# Designing a minibinder for a Salmonella fimbrial chaperone

Our target is a fimbrial biogenesis chaperone from Salmonella enterica.

Here is its sequence: MDVADKVSWSVSGKTITATNPTPFYMNTSQASFNGKKLKMDKSYIPPFSDEKYPLPGNEIKGTVTWSVIGDYGETREKTFSVK

And here is our starting binder: MERVTVRPSARRLDPGDRYEVKVRIELESGRVVPYEADIEEDADDPDRLVARVRAEDPDDPEDFELRVPRKRGLGVAQFFANAVANELVRRLLR

Modelled complex:
């Protein structure tokens, strides 16, 4: 199982939040919600933490698509369905 | 069940494409194990750098090498610091 699959996403108010429950850093290159890019101040999600971003647009449900960069430089695309 | 807290940091060394990484591992017992890494060009692969990682105390495990992609730009030092930290966590959690 890819540990990046344990990252979850949620929407509350005008914020979309990534939650990383693992002991690993998730190095990221980009993320989008329903095709709209998130404004990401950091290119990583620290272990055992939340990262919050401004919600793009008005939709509160949809699909997050995000890119995790592996420790050896490989890029993997992940999706998460926000209900 | 057992948690490890990691605190990586890195800086670029002038001149060239070299970095210094420090990672402090805090075990659940409260013991802190400091590691450091020197990152420099891979003599055998111009598209890679090599991180040589060691514990600051020679009585602590482990020394190892990690190959990382050659990258430039903002945030690259932190990417290397995070990658070294992840590998240390993998080795300590086994």
């Amino acid at each position: 199982m890819d540990v990046a699959d344990k990252v979850s996403w949620s929407v509350s108010g005008k914020t979309i939040t990534a939650t990383n429950p693992t002991p690993f850093y998730m190095n990221t290159s980009q993320a989008s919600f329903n095709g709209k890019k998130l404004k990401m101040d950091k290119s990583y999600i620290p272990p055992f933490s939340d990262e919050k971003y401004p919600l793009p647009g008005n939709e509160i449900k949809g699909t997050v698509t995000w890119s995790v960069i592996g420790d050896y430089g490989e890029t993997r695309e992940k999706t998460f369905s926000v209900k | 069940m057992e948690r490890v807290t990691v605190r990586p940091s890195a800086r670029r060394l002038d001149p060239g494409d070299r970095y210094e990484v420090k990672v402090r591992i805090e075990l659940e017992s409260g013991r802190v194990v400091p590691y450091e890494a020197d990152i420099e060009e891979d003599a055998d692969d111009p598209d890679r750098l090599v991180a040589r990682v060691r514990a600051e105390d020679p009585d602590d495990p482990e020394d190892f090498e990690l190959r990382v992609p050659r990258k430039r730009g903002l945030g690259v030092a932190q990417f290397f610091a995070n990658a070294v930290a992840n590998e240390l966590v993998r080795r300590l959690l086994r």

Every structure and binding outcome we discuss is a computer prediction, and none is measured.

## V33->L

V33->L is predicted to make the binder stickier toward the target, so we keep it. Neither side chain at this third-strand position steadily touches the target, but binder V6 gains a backbone hydrogen bond to target Y25. Perhaps the larger leucine adjusts the binder's own packing.

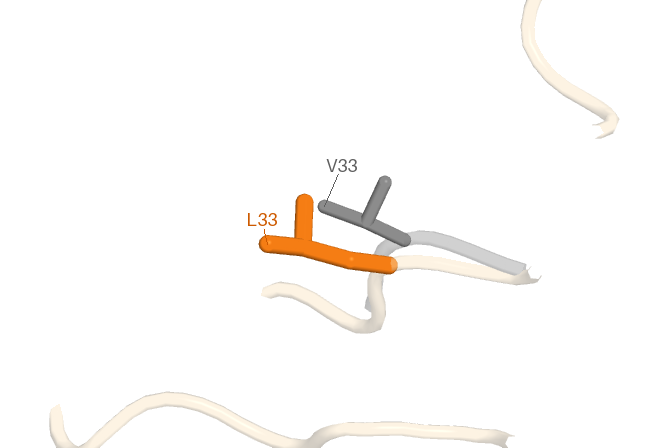
V33->L has no target residue near enough to draw; close-ups show old side chains in gray, new ones in orange and target residues in blue. These views use one predicted model apiece and draw its polar contacts as dashes; only those that persist from model to model count as bonds in the text.

## F79->Y, A83->I and N86->D

With F79->Y, A83->I and N86->D, the predicted hold is far looser than in the best design so far. All three sit on the binder's helix. Beforehand, F79 lies against target N27 and I69, A83 meets target D71, and N86 hydrogen-bonds to D71 and the target's Y25 backbone. The variant cannot be placed reliably, and we drop it without singling out a culprit.

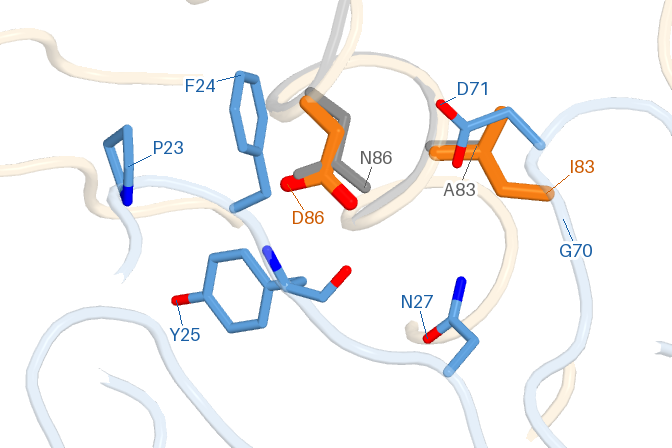
N86->D and A83->I are laid onto the earlier pose, beside target P23, F24, Y25, N27, G70 and D71.

## N82->Y

For N82->Y, the computed verdict is greatly weakened binding. On the helix, asparagine rests against target Y25 and hydrogen-bonds to target N27. Tyrosine touches both and reaches target Y44, but loses that bond. The extra bulk seems a poor trade for a well-placed amide, so asparagine stays.

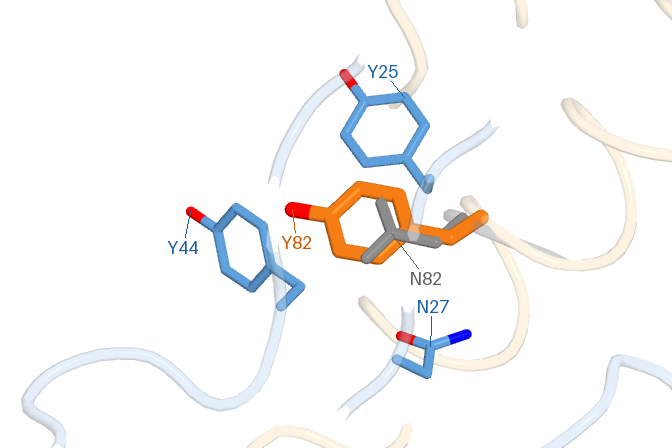
N82->Y appears with target Y25, N27 and Y44.

## K71->Y and N82->Q

Applied together, K71->Y and N82->Q are predicted to disfavor binding, and we keep neither. The loop tyrosine grazes target S43 and I69, where lysine has no steady partner. Glutamine preserves the bond to target N27 and adds contact with target Y44, yet binder V6 loses its backbone bond. The longer amide may shift the fit, though either change could be responsible.

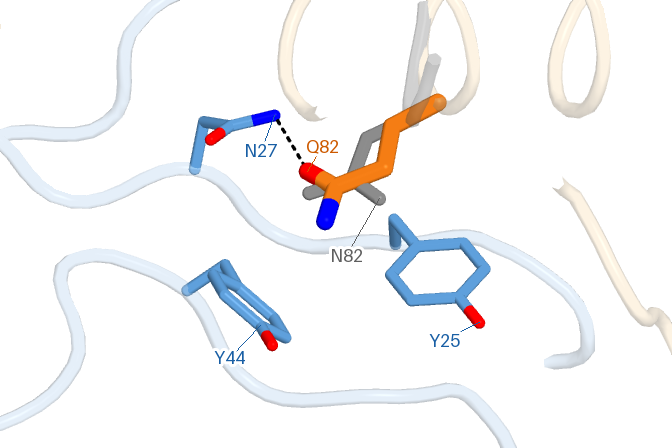
N82->Q is shown among target Y25, N27 and Y44.

## L66->F, N82->A and E87->A

Checked in silico, L66->F, N82->A and E87->A look like a major downgrade, so we discard them. On the fifth strand, phenylalanine gives up leucine's contact with target Y72. A82 still touches target Y25 but cannot bond to N27, while helix position 87 swaps one faint contact for another. Binder V6's backbone bond and A83's contact also go, leaving several possible causes.

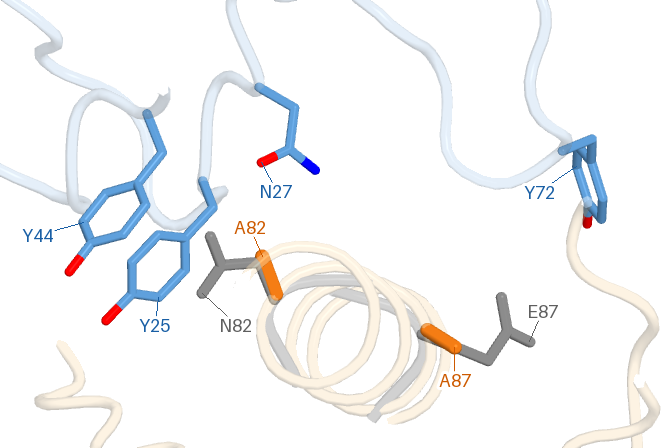
N82->A and E87->A appear with target Y25, N27, Y44 and Y72.

## E40->V, F79->R and N86->D

With E40->V, F79->R and N86->D, predicted binding strength is far below the best design so far. Binder E40, on the third strand, has no steady target contact, so suspicion falls on the two helix positions, which do. The variant has no dependable binding arrangement to inspect, and we leave it behind.

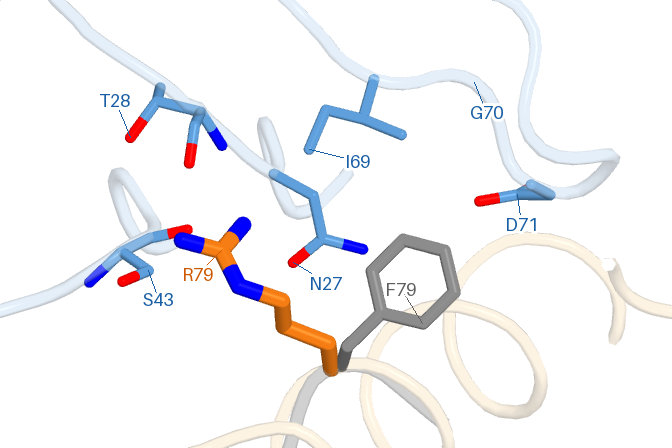
F79->R is overlaid on the earlier pose, near target N27, T28, S43, I69, G70 and D71.

## M1->Y and F79->M

M1->Y and F79->M render the modelled binder stickier, and both carry forward. At the binder's tip, position 1 loses its contact with target P23. On the helix, M79 keeps phenylalanine's partners, target N27 and I69, and adds a backbone hydrogen bond to N27. A flexible side chain may let the helix settle better, but this step doesn't separate the changes.

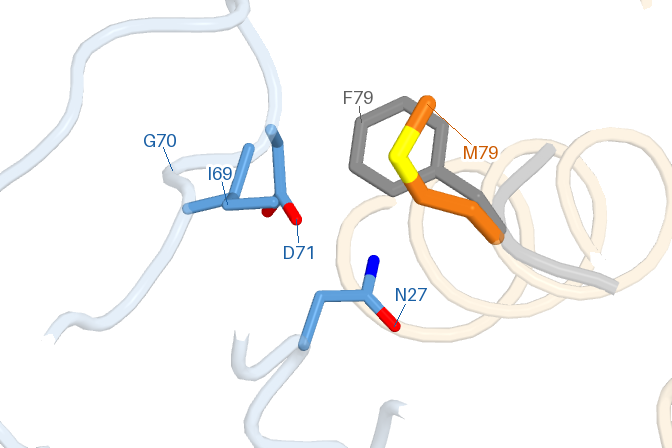
F79->M is shown with target N27, I69, G70 and D71.

## Q78->N and N82->E

Judged against the best design so far, Q78->N with N82->E has a far looser predicted hold. One change shortens the helix side chain lying against target Y44. The other replaces the amide bonded to target N27 with a carboxylate, which cannot donate a hydrogen bond. Either could hurt, but no trustworthy placement emerges, and we keep neither.

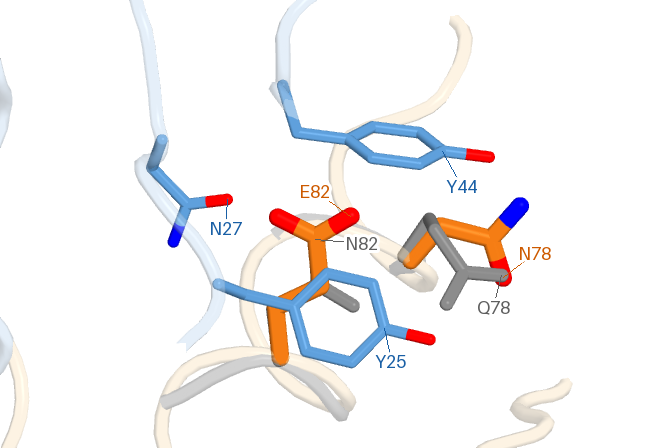
N82->E and Q78->N are laid onto the earlier pose, with target Y25, N27 and Y44.

## P61->G

For P61->G, the prediction is essentially unchanged binding. Glycine allows a loop more freedom than proline, but neither steadily touches the target here. We stay with proline.

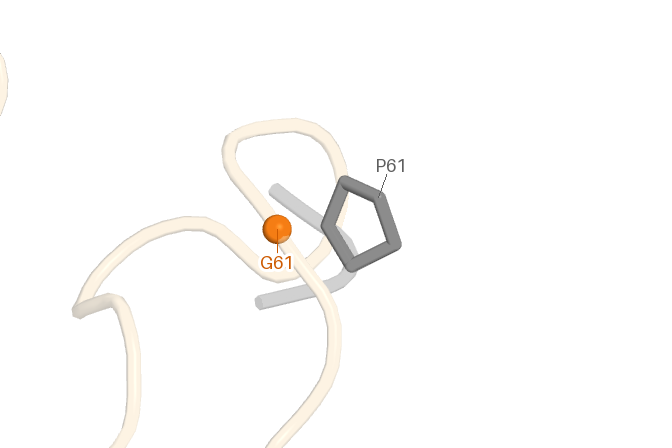
P61->G is shown with no target residue close enough to draw.

## L66->V, K71->F and L88->I

Together, L66->V, K71->F and L88->I are predicted to favor binding, and we adopt all three. Valine retains the contact with target Y72, and helix position 88 stays off the interface. Where lysine only brushes target I69, phenylalanine settles against it, a plausible hydrophobic gain that this step doesn't isolate.

Elsewhere, binder Y1 meets target F24, binder P69 meets target D71, and binder R48 bonds to the target's Y72 backbone. Binder M79 lets go of I69.

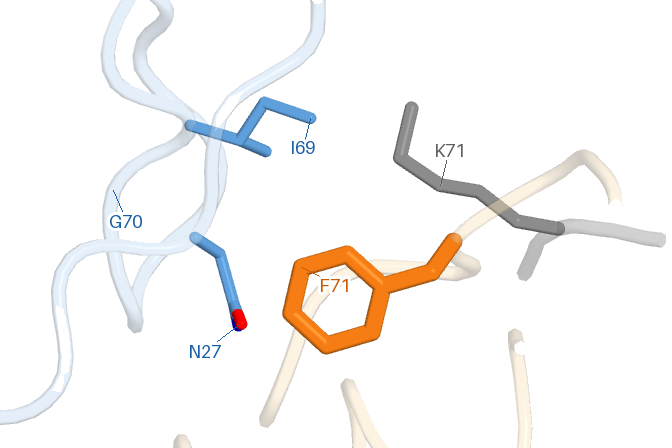
K71->F appears beside target N27, I69 and G70.

## M79->R and N86->D

In silico, M79->R with N86->D looks like a severe downgrade, and we discard it. Beforehand, binder M79 touches target N27 and S43, and binder N86 bonds to target Y25 and D71. Afterward, the complex is too uncertain to read. Aspartate would put a negative charge beside D71, so repulsion is plausible, although arginine arrives alongside it.

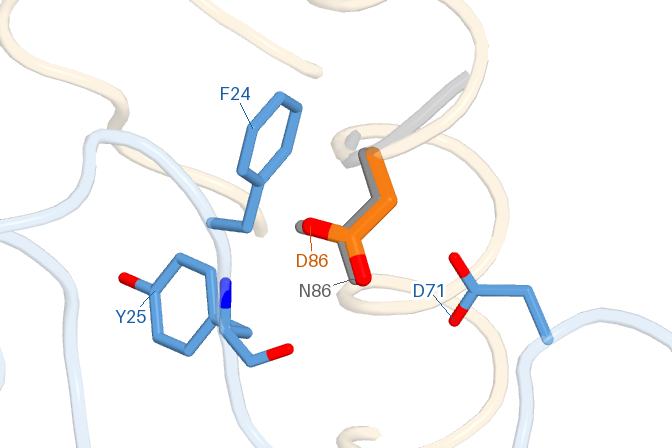
N86->D is overlaid on the earlier pose, with target F24, Y25 and D71.

## L74->D, N82->H and R90->S

Expected binding strength with L74->D, N82->H and R90->S is far lower, so none stays. Loop position 74 loses a glancing contact with target S43. Histidine touches target Y25 and Y44 without bonding to N27. Farther along the helix, little serine forfeits arginine's contact with target F24, its salt bridge to D71 and its hydrogen bond to Y72. These losses may compound.

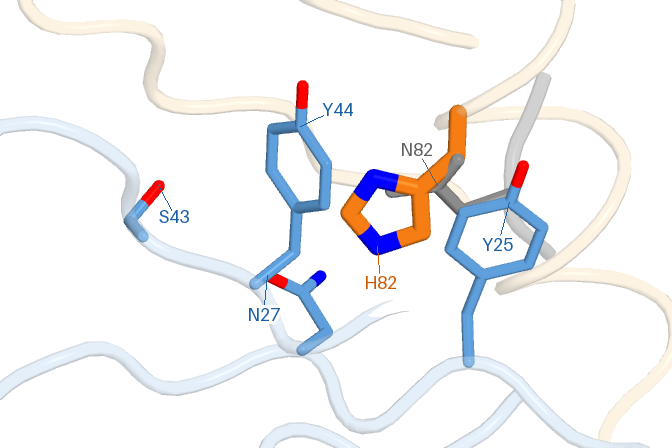
N82->H is shown with target Y25, N27, S43 and Y44.

## R90->K

R90->K leaves the binder less sticky in the prediction. Lysine preserves the contact with target F24 and the salt bridge to target D71, but loses the hydrogen bond to target Y72. Charge alone seems insufficient: arginine's broad guanidinium group can serve several partners at once. We keep arginine.

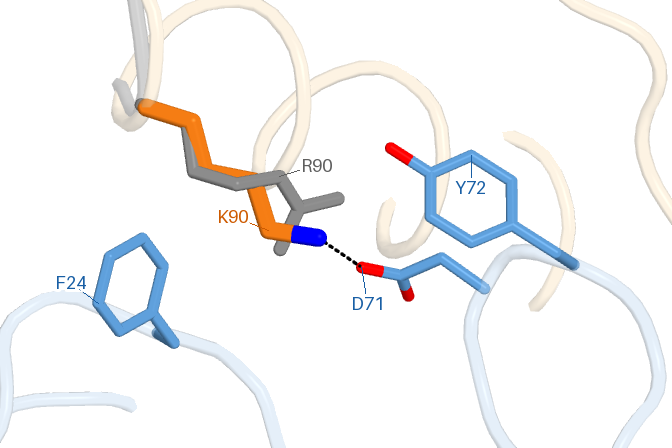
R90->K appears with target F24, D71 and Y72.

## F71->M

With F71->M, the computed hold is about as firm as in the best design so far. Both side chains lie against target I69, suggesting that this hydrophobic contact needs no aromatic ring. Phenylalanine stays.

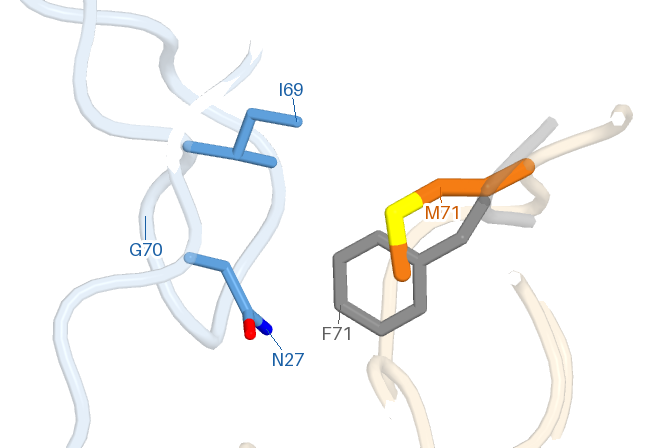
F71->M is shown near target N27, I69 and G70.

## F71->P and N82->A

For F71->P with N82->A, the computed call is sharply weakened binding, and we drop both. Proline abandons target I69, and alanine loses the bond to target N27. The backbone bonds from binder V6 and M79 vanish too. This fits the other losses at position 82, though proline may contribute.

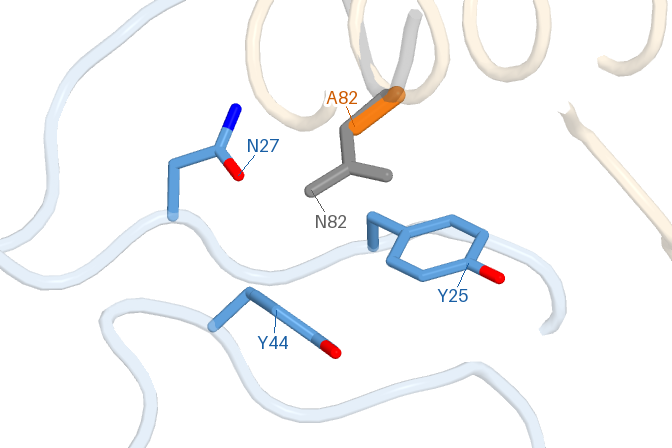
N82->A appears beside target Y25, N27 and Y44.

## N86->V

Applied alone, N86->V is predicted to strongly disfavor binding. Asparagine nestles among target F24, Y25 and D71, bridging the Y25 backbone and D71 with hydrogen bonds. Valine's branched, nonpolar side chain can make neither bond, which may explain why the variant finds no reliable placement. Asparagine stays.

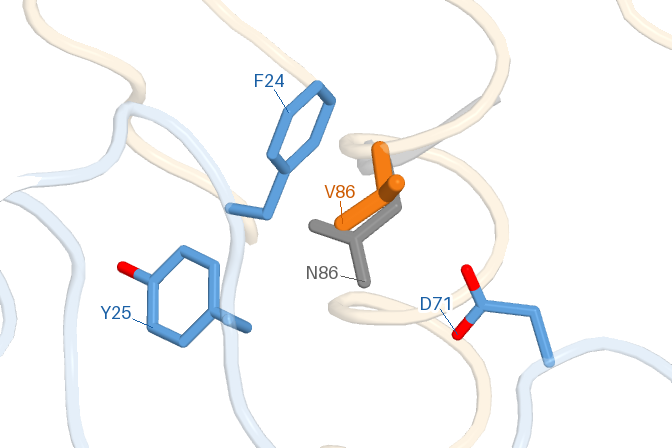
N86->V is laid onto the earlier pose, among target F24, Y25 and D71.

## E87->K and R90->K

Checked computationally, E87->K with R90->K looks like a downgrade, and we pass on it. Both helix positions lose their hydrogen bonds to target Y72, and the salt bridge to target D71 disappears. The lysines merely skim the target. Since R90->K is unfavorable alone, we cannot assign E87->K a cost of its own.

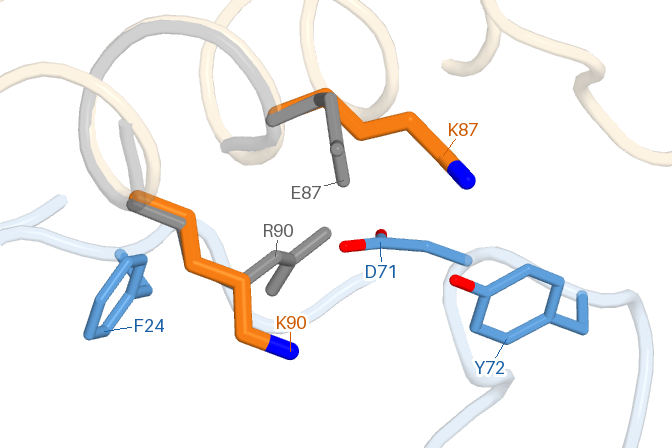
R90->K and E87->K appear with target F24, D71 and Y72.

## M79->R

Predicted binding strength for M79->R seems level with the best design so far, so methionine stays. Arginine keeps the backbone bond to target N27 and adds bonds to target S43 and the T28 backbone, while binder V66 loses contact with target Y72. Because arginine is tolerated alone, N86->D is the likelier cause of their joint loss.

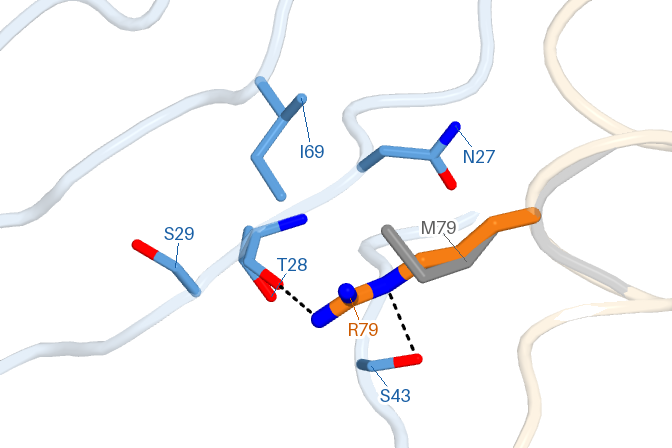
M79->R is shown with target N27, T28, S29, S43 and I69.

## P8->R

P8->R makes the modelled binder hardly more or less sticky. On the first strand, proline rests against target Y25, while arginine touches and hydrogen-bonds to both target Y25 and Y44. These richer contacts don't explain the flat outcome, and we keep proline.

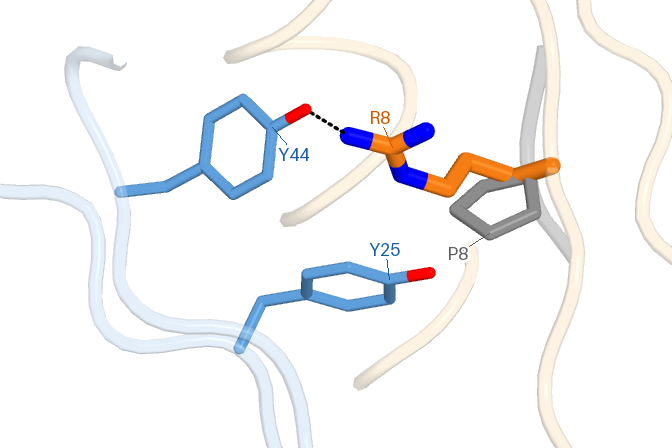
P8->R appears beside target Y25 and Y44.

## V33->L, M1->Y, F79->M, L66->V, K71->F and L88->I together

Our best design overall carries these six changes. It is predicted to bind far better than the start, with a confidently modelled interface.

Here is its sequence: YERVTVRPSARRLDPGDRYEVKVRIELESGRVLPYEADIEEDADDPDRLVARVRAEDPDDPEDFEVRVPRFRGLGVAQMFANAVANEIVRRLLR

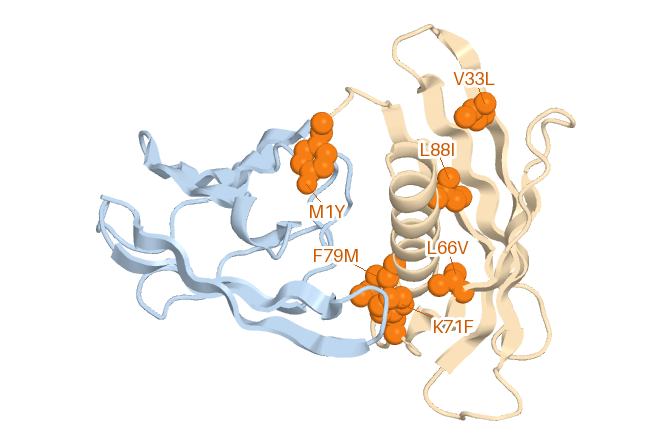
The final complex shows the target in pale blue, the binder in pale orange and the changed side chains as orange spheres.

So what does this target want? The predictions favor a binder helix with precisely placed polar groups: asparagine at 82 for target N27, asparagine at 86 for the target's Y25 backbone and D71, and arginine at 90 for target F24, D71 and Y72.

Around that core, they allow more freedom. Phenylalanine or methionine at binder position 71 covers target I69, and flexible methionine or arginine at 79 suits target N27. The favored design also sets binder V6 against target Y25, V66 against target Y72, and V89 and L93 against target P23.

The predictions argue against resizing N82, putting an acidic or nonpolar side chain at 86, or trading R90 for lysine. And as arginine at binder positions 8 and 79 shows, extra hydrogen bonds need not bring stronger predicted binding.